Scientist: This site on an N-acetyltransferase domain-containing protein offers a long loop with exposed backbone, a hydrophobic patch on a helix, and scattered glutamates. How does a small helical binder satisfy such mixed chemistry?

The target sequence is: MIKIIKCDSENIDFKNLIIELDKSLAITDGAEMHDFYHQFNVGKYENCLVAYLDGVPVGSGAIKSLGEEYKNTAVEIKRMYVLPMYRRKGIAQQVLATLEQWAKELGFSYAQLETGINQTDAIALYKKLNYYVIPNYGQYIGVTESVCLKKDL

The starting minibinder, 71 residues long, is: DENERTARYLAENPEEMREYFEGFLRFHLRRLIKHAGKGDEEKLRRAERNFRLFAPFMVRVFELYLELAEQ

This is the structural model for those sequences.
């Protein structure tokens, strides 16, 4: 049974999942690109999720307002991760759907995200879930290693 | 249009503009130098493409900053 719990970034299960996410990103994106992206991912997140499968923390996600630049109408989807052994069980889909609904309840109109060009499974998942590719935004401008996607909420 | 939104925001917020460009220009230059030194032609082409996409954005930010200063 998949159970999703809302929390903030101080939750120990969330922290442990993010450690695993960062290890995975360093391998897939390489150390140079991981170090570049890391500076934009560090910090506190108020709106986090941990997914549990039969009591085991197996997946994560977060949203963060894109701030005044977007007049607080858009969120960025951050920190999406599912432990490898628990993939293909619909966990990422449920985490993302819950984040999207939470963003809607908070009054946001759009969700945006970035992922690395080599994260082909993630890109395929977001497209399946009705995200579409957009021109790179913000810190990703001029970074062809990044793919940016958007969904109207 | 995403570039224009970000460019206007940076032009209106000079401290954020300075930090944005100091970090990102250094990142792009490091990559160009690194990959040119290694002879990795594919990575060098990507670093060059990245810089070519970034440079006009930087010019646009400065154009907007100067326009705001004249008002």
């Amino acid at each position: 049974m998949i159970k999703i719990i809302k929390c903030d970034s101080e939750n120990i299960d969330f922290k442990n999942l993010i450690i695993e996410l960062d290890k995975s990103l360093a391998i897939t994106d390489g150390a140079e690109m991981h170090d570049f992206y890391h500076q934009f991912n560090v910090g506190k997140y108020e709106n986090c999720l941990v997914a549990y499968l039969d009591g085991v923390p197996v997946g994560s996600g977060a949203i963060k307002s894109l701030g005044e630049e977007y007049k607080n109408t858009a969120v960025e989807i951050k920190r999406m991760y599912v432990l490898p052994m628990y993939r293909r069980k619909g966990i990422a889909q449920q985490v993302l759907a819950t984040l999207e609904q939470w963003a809607k309840e908070l009054g946001f109109s759009y969700a945006q995200l970035e992922t690395g060009i080599n994260q082909t499974d993630a890109i395929a998942l977001y497209k399946k879930l009705n995200y579409y590719v957009i021109p790179n935004y913000g810190q990703y401008i001029g970074v062809t290693e990044s793919v940016c996607l958007k969904k109207d909420l | 249009d995403e570039n224009e939104r970000t460019a206007r925001y940076l032009a209106e917020n000079p401290e954020e503009m300075r930090e944005y460009f100091e970090g990102f220009l250094r990142f792009h230059l490091r990559r160009l130098i690194k990959h040119a030194g290694k002879g990795d032609e594919e990575k060098l082409r990507r670093a060059e493409r990245n810089f070519r996409l970034f440079a006009p954005f930087m010019v646009r930010v400065f154009e907007l900053y100067l326009e705001l200063a004249e008002q």

Colleague: Its first helix lies against the target's Glu69, Tyr70 and Ile141. The second faces Glu32, Met33 and Phe36, and the third follows the loop from Ile141 to Glu145. Nothing here is measured in a lab: the structures are predictions, and each effect is judged from the computed interface. Every mutation is in the binder, and each mutant is compared with the reference, the best design so far.

Scientist: What does Glu2Lys + Tyr9Phe do, in the first helix?

Colleague: Predicted binding is much weaker. In the reference, Glu2 hydrogen-bonds to the target's Tyr70 and rests against Tyr137, while Tyr9 lies against Glu69. The mutant cannot be placed reliably on the target. Reversing a charge and removing a hydroxyl could each matter, and their effects can't be separated.

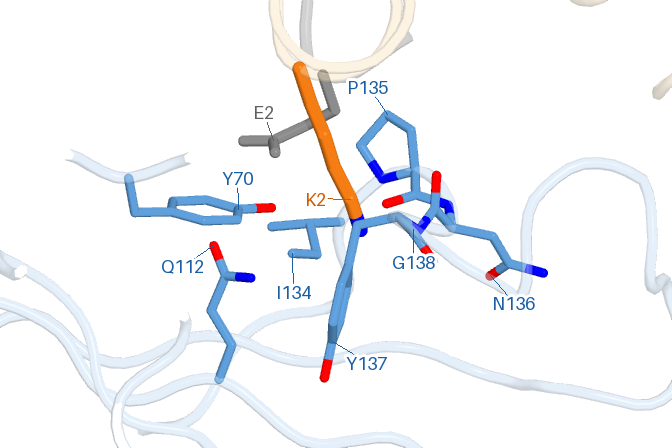
Glu2Lys near the target's Tyr70 and Tyr137, with the old side chain gray, the new one orange and target residues blue. Throughout, dashed lines are the polar contacts of just the one model drawn; a bond that most other predictions lack is treated as absent in the text.

Scientist: And Arg5Leu + Lys34Tyr?

Colleague: That is a poorer predicted binder. Arg5, in the first helix, lies against the target's Glu69 and Tyr70, and Lys34, in the second, forms a salt bridge with Glu32. The new contacts are uncertain, but losing positive charge beside acidic residues is a plausible cost.

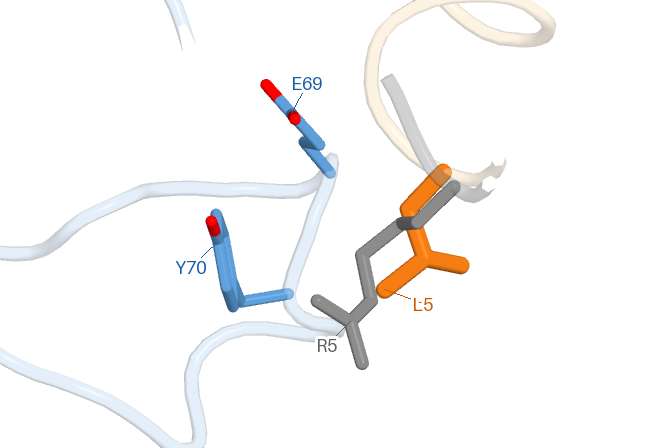
Arg5Leu beside the target's Glu69 and Tyr70.

Scientist: How about Glu2Gly + Arg49His + Phe57Leu?

Colleague: The calculation strongly disfavors it and gives no dependable arrangement. Glycine has no side chain to reach the target's Tyr70. In the third helix, Arg49 covers Thr144 and Phe57 covers Ile141, so their smaller replacements may leave gaps.

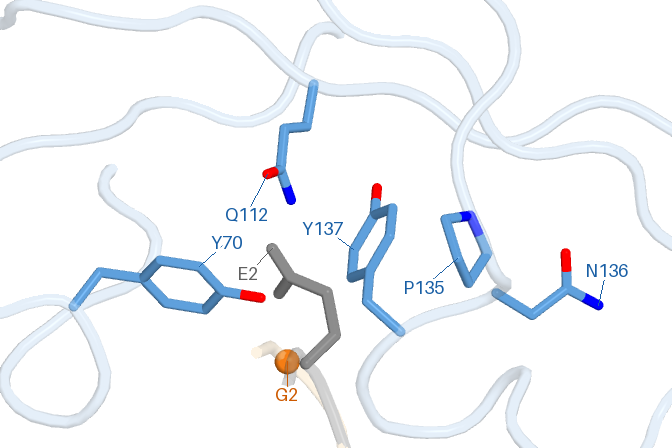
Glu2Gly with the target's Tyr70, Pro135 and Tyr137.

Scientist: What happens with Asn50Glu, in the third helix?

Colleague: Predicted affinity falls sharply, from this mutation alone. Asn50 nestles against the target's Gly142, Val143 and Thr144, hydrogen-bonding to Glu145 and to both the backbone and side chain of Thr144. The mutant's position is unresolved. Glutamate is longer, cannot donate a hydrogen bond and brings negative charge toward Glu145, any of which could spoil the fit.

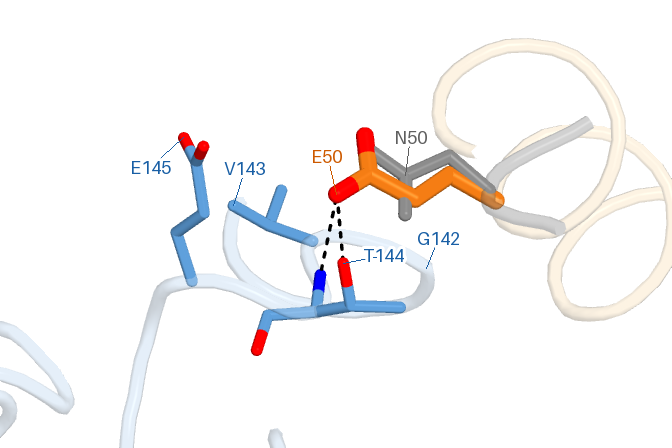
Asn50Glu beside the target's loop from Gly142 to Glu145.

Scientist: Then what about Arg49Glu + Asn50Asp?

Colleague: Predicted binding is about the same, so the reference stays. Asp50 keeps the fit against the target's loop and the hydrogen bonds to Thr144, but loses the one to Glu145. Glu49 only grazes Thr144. The binder's Arg46 trades its hydrogen bonds to Thr144 for a salt bridge with Glu145, which may compensate. Since aspartate is tolerated here, length seems a likelier problem for Glu50 than charge alone.

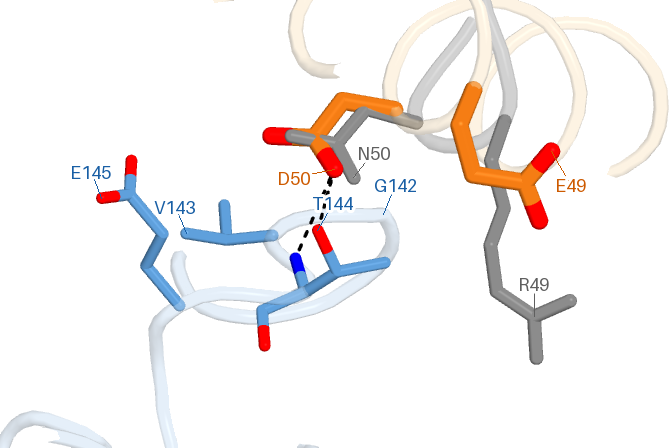
Arg49Glu + Asn50Asp with the target's Gly142, Val143, Thr144 and Glu145.

Scientist: What does Phe24His do, in the second helix?

Colleague: Predicted binding is much stronger, and this becomes the reference. Phe24 has no lasting contact with the target. His24 settles against Phe36, Phe40 and Gln139 and hydrogen-bonds to the Gln139 backbone, while the binder's Tyr9 gains contact with Glu68. A smaller ring with polar nitrogens seems to suit this border between aromatic side chains and exposed backbone.

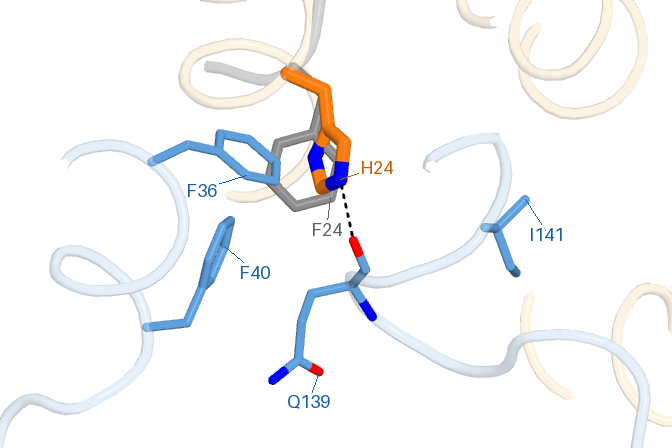
Phe24His among the target's Phe36, Phe40, Gln139 and Ile141.

Scientist: With His24 in place, how does Asn3Thr + Tyr9Met + His35Tyr fare?

Colleague: It is predicted to impair binding. Asn3 rests against the target's Ile141, whereas Thr3 only brushes it and Asn136. Met9 keeps contact with Glu69 but loses Glu68, and Tyr35 hydrogen-bonds to Glu32 as His35 does. The binder's Thr6 leaves Glu69 for the Gly138 backbone, and Glu2 gains contact with Tyr70 and Ile134. A looser hold on Glu68 and Glu69 may outweigh those gains.

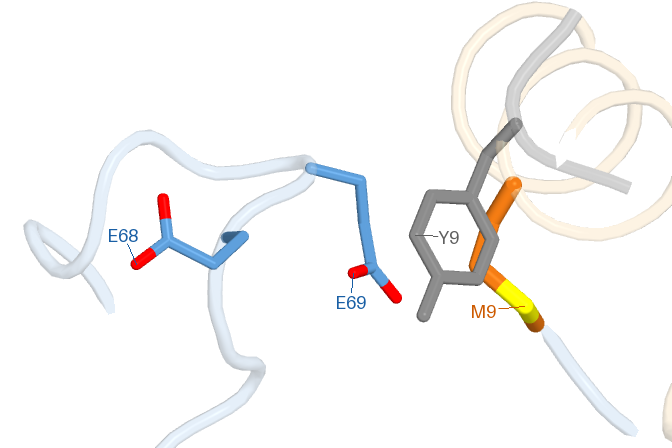
Tyr9Met next to the target's Glu68 and Glu69.

Scientist: And Glu2Pro + Asn3Thr + Arg49Leu?

Colleague: Predicted affinity rises, and all three are carried forward. Pro2 gives up the hydrogen bond to the target's Tyr70 and sits against Ile134 and Pro135, a nonpolar match from a residue well suited to the start of a helix. Thr3 keeps contact with Ile141 and hydrogen-bonds to the Asn136 backbone. Leu49 covers Thr144 as arginine does. The binder's Thr6 packs less against Glu69 but gains a hydrogen bond to the Gly138 backbone. The credit belongs to the set, especially as Thr3 behaves differently in the previous mutant.

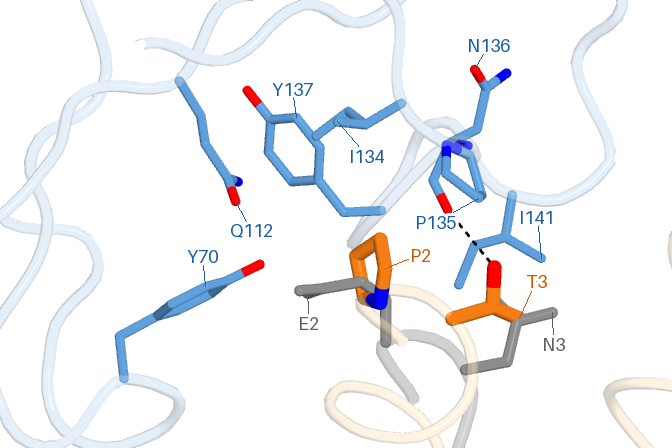
Glu2Pro + Asn3Thr with the target's Tyr70, Ile134, Pro135, Asn136 and Ile141.

Scientist: What about Asp1Leu + Lys34Ala + Arg46Tyr?

Colleague: It is a far poorer predicted binder. Asp1, at the N-terminus, and Lys34 only skim the target's Pro135 and Glu32 in this reference, and their replacements lose even that. Tyr46 stays against Glu145 but lacks arginine's hydrogen bond to Thr144. The binder's Thr3 loses its bond to Asn136, and Arg31 packs less against Glu32. New contacts from Pro2 to Tyr137 and Tyr20 to Gln139 apparently cannot make up for the lost polar interactions and positive charge.

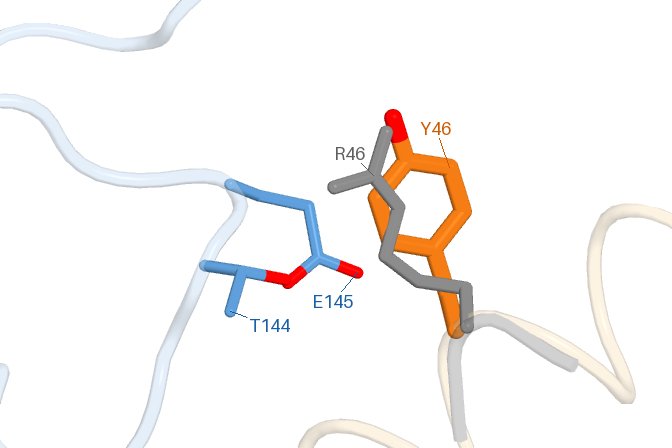
Arg46Tyr beside the target's Thr144 and Glu145.

Scientist: How does Gly23Thr + Leu53Ile do, across the second and third helices?

Colleague: The calculation favors it, and both join the reference. Gly23 makes no consistent contact, while Thr23 lightly meets the target's Gln39 and Phe40. Leu53 only grazes Gly142 and Thr144, but Ile53 sits firmly against Gly142. Its branch close to the backbone may fill the space that glycine leaves open. His24 loses its hydrogen bond to Gln139, so that bond seems dispensable here.

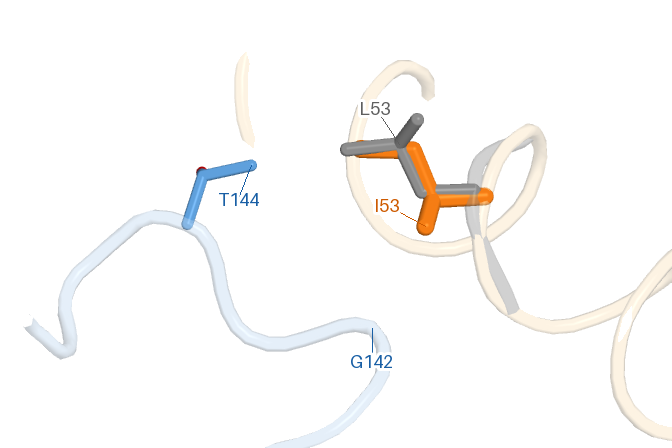
Leu53Ile with the target's Gly142 and Thr144.

Scientist: What does His35Arg do, in the second helix?

Colleague: Predicted binding is weaker. His35 both hydrogen-bonds to the target's Glu32 and lies against it. Arg35 forms a salt bridge but loses that close packing. The binder's Arg31 already pairs with Glu32, so another flexible cation may add less than the compact ring provides.

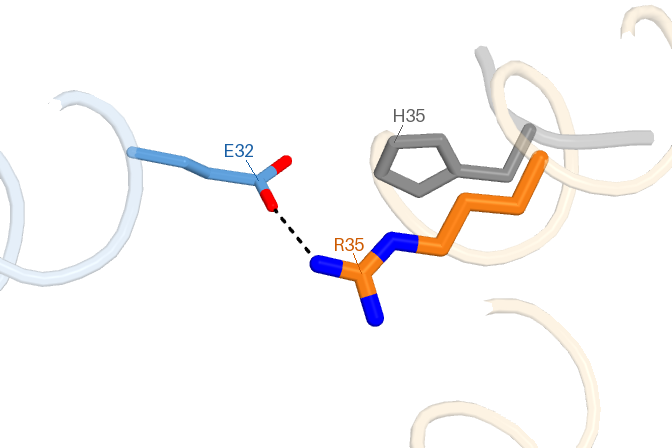
His35Arg beside the target's Glu32.

Scientist: And Arg31Met + Leu49Thr + Asn50Tyr?

Colleague: Predicted affinity drops steeply, with no trustworthy placement on the target. Methionine cannot replace the salt bridges from Arg31, in the second helix, to the target's Glu32 and Glu145. Threonine offers less surface than leucine to cover Thr144, and tyrosine is probably too bulky for the niche Asn50 occupies.

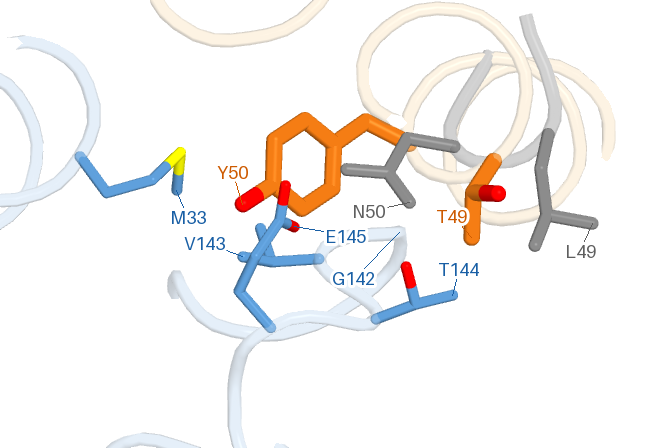
Leu49Thr + Asn50Tyr with the target's Met33 and Gly142 to Glu145.

Scientist: What comes of Thr3Gly + Arg31Glu + Leu49Met?

Colleague: It is heavily disfavored by the calculation. None of the new residues stays in touch with the target, so Thr3's hold on Asn136 and Ile141, Arg31's salt bridges and Leu49's contact with Thr144 all disappear. The binder's His35 also loses its bond to Glu32, and Asn50 pulls away from Val143 and Thr144. Repulsion between Glu31 and the target's glutamates is a likely contributor, though it isn't tested alone.

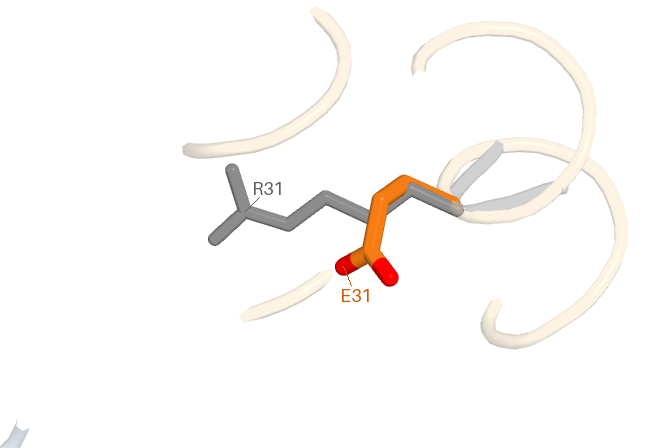
Arg31Glu, with the reference binder laid onto the mutant's pose.

Scientist: How about Arg46Tyr + Asn50Gln, both in the third helix?

Colleague: Predicted binding is far weaker, and the geometry of the complex is uncertain. Both original residues hydrogen-bond to the target's Thr144 and contact Glu145. Glutamine keeps asparagine's amide but extends it by a carbon, which fits the idea that length matters. Tyr46 also appears in an earlier disfavored mutant and could share the blame.

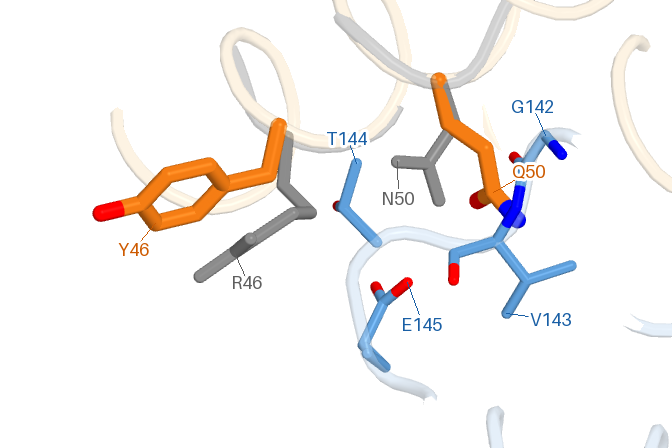
Arg46Tyr + Asn50Gln along the target's Gly142 to Glu145.

Scientist: And Asn50His + Phe54Met, in the same helix?

Colleague: It is predicted to impair binding severely, and no clear binding mode emerges. Phe54 has only slight contact with the target's Ile141 and Gly142, though it might support the binder's own fold. Histidine can hydrogen-bond, but its ring may not fit where Asn50 meets Thr144 and Glu145.

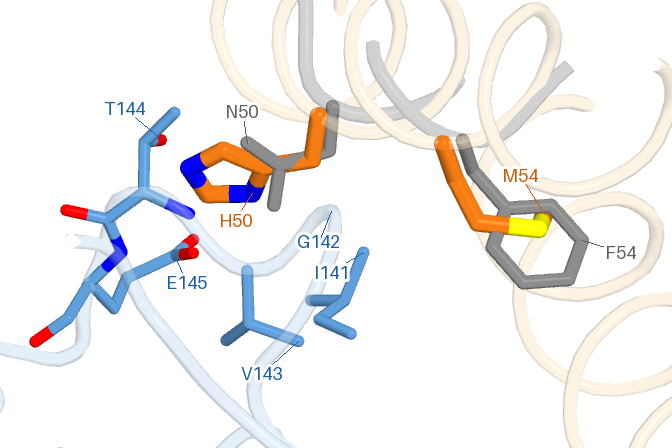
Asn50His + Phe54Met with the target's Ile141 to Glu145.

Scientist: What does Asp1Glu + Arg46Leu + Phe57Pro do?

Colleague: Predicted affinity falls a long way, and the new contacts can't be established. Asp1Glu is a mild change at the fringe, near the target's Pro135. Leucine, however, cannot supply Arg46's hydrogen bond to Thr144. Proline removes the ring that covers Ile141 and, this far into the third helix, may distort it.

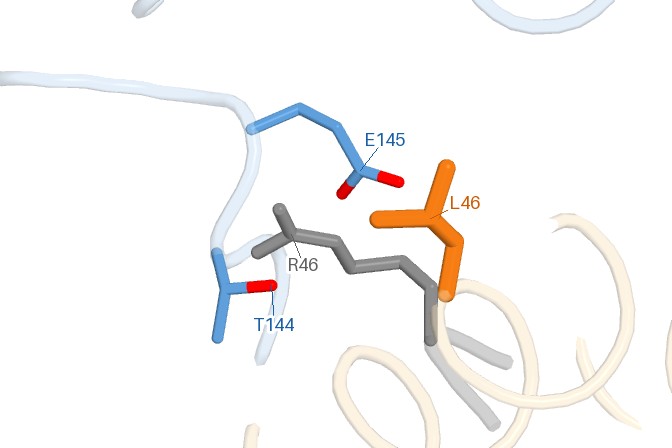
Arg46Leu near the target's Thr144 and Glu145.

Scientist: Which design comes out best overall?

Colleague: The one carrying Glu2Pro + Asn3Thr + Gly23Thr + Phe24His + Arg49Leu + Leu53Ile. Its predicted binding is much stronger than the start's, and its interface is modelled with confidence.

Its sequence is: DPTERTARYLAENPEEMREYFETHLRFHLRRLIKHAGKGDEEKLRRAELNFRIFAPFMVRVFELYLELAEQ

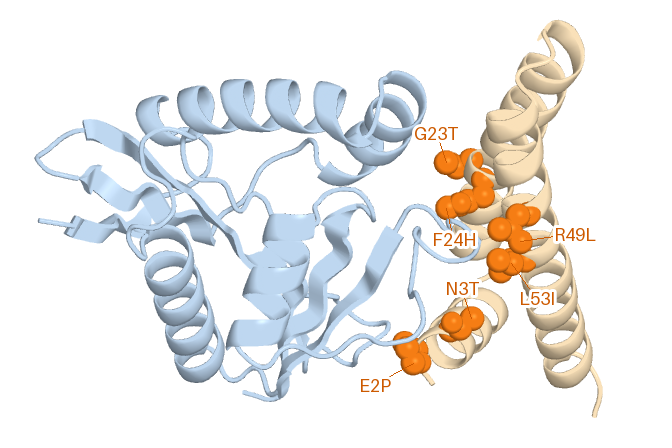
The final complex, with the target pale blue, the binder pale orange and side chains that differ from the start as orange spheres.

Scientist: So what does this target want from a binder?

Colleague: The predictions favor a close fit along its loop from Ile134 to Glu145. That means a short polar side chain at binder position 50, asparagine or possibly aspartate, with Arg46 nearby and nonpolar cover from Leu49, Ile53 and Phe57. At the loop's other end, Pro2 supplies nonpolar contact, while the hydroxyl-bearing Thr3, Thr6 and Tyr20 hydrogen-bond to target backbone.

On the hydrophobic patch, they favor histidine at binder position 24, the clearest single gain, beside Phe27, which covers the target's Met33 and Phe36. Among the acidic residues, the binder's Arg31 bridges Glu32 and Glu145, His35 fits against Glu32, and Arg5 and Tyr9 meet Glu69.

They argue against longer or bulkier residues at position 50 and against arginine at 35. Removing the arginines at 5, 31 or 46, or putting proline within the third helix, also looks unfavorable, although that evidence comes only from combined mutations.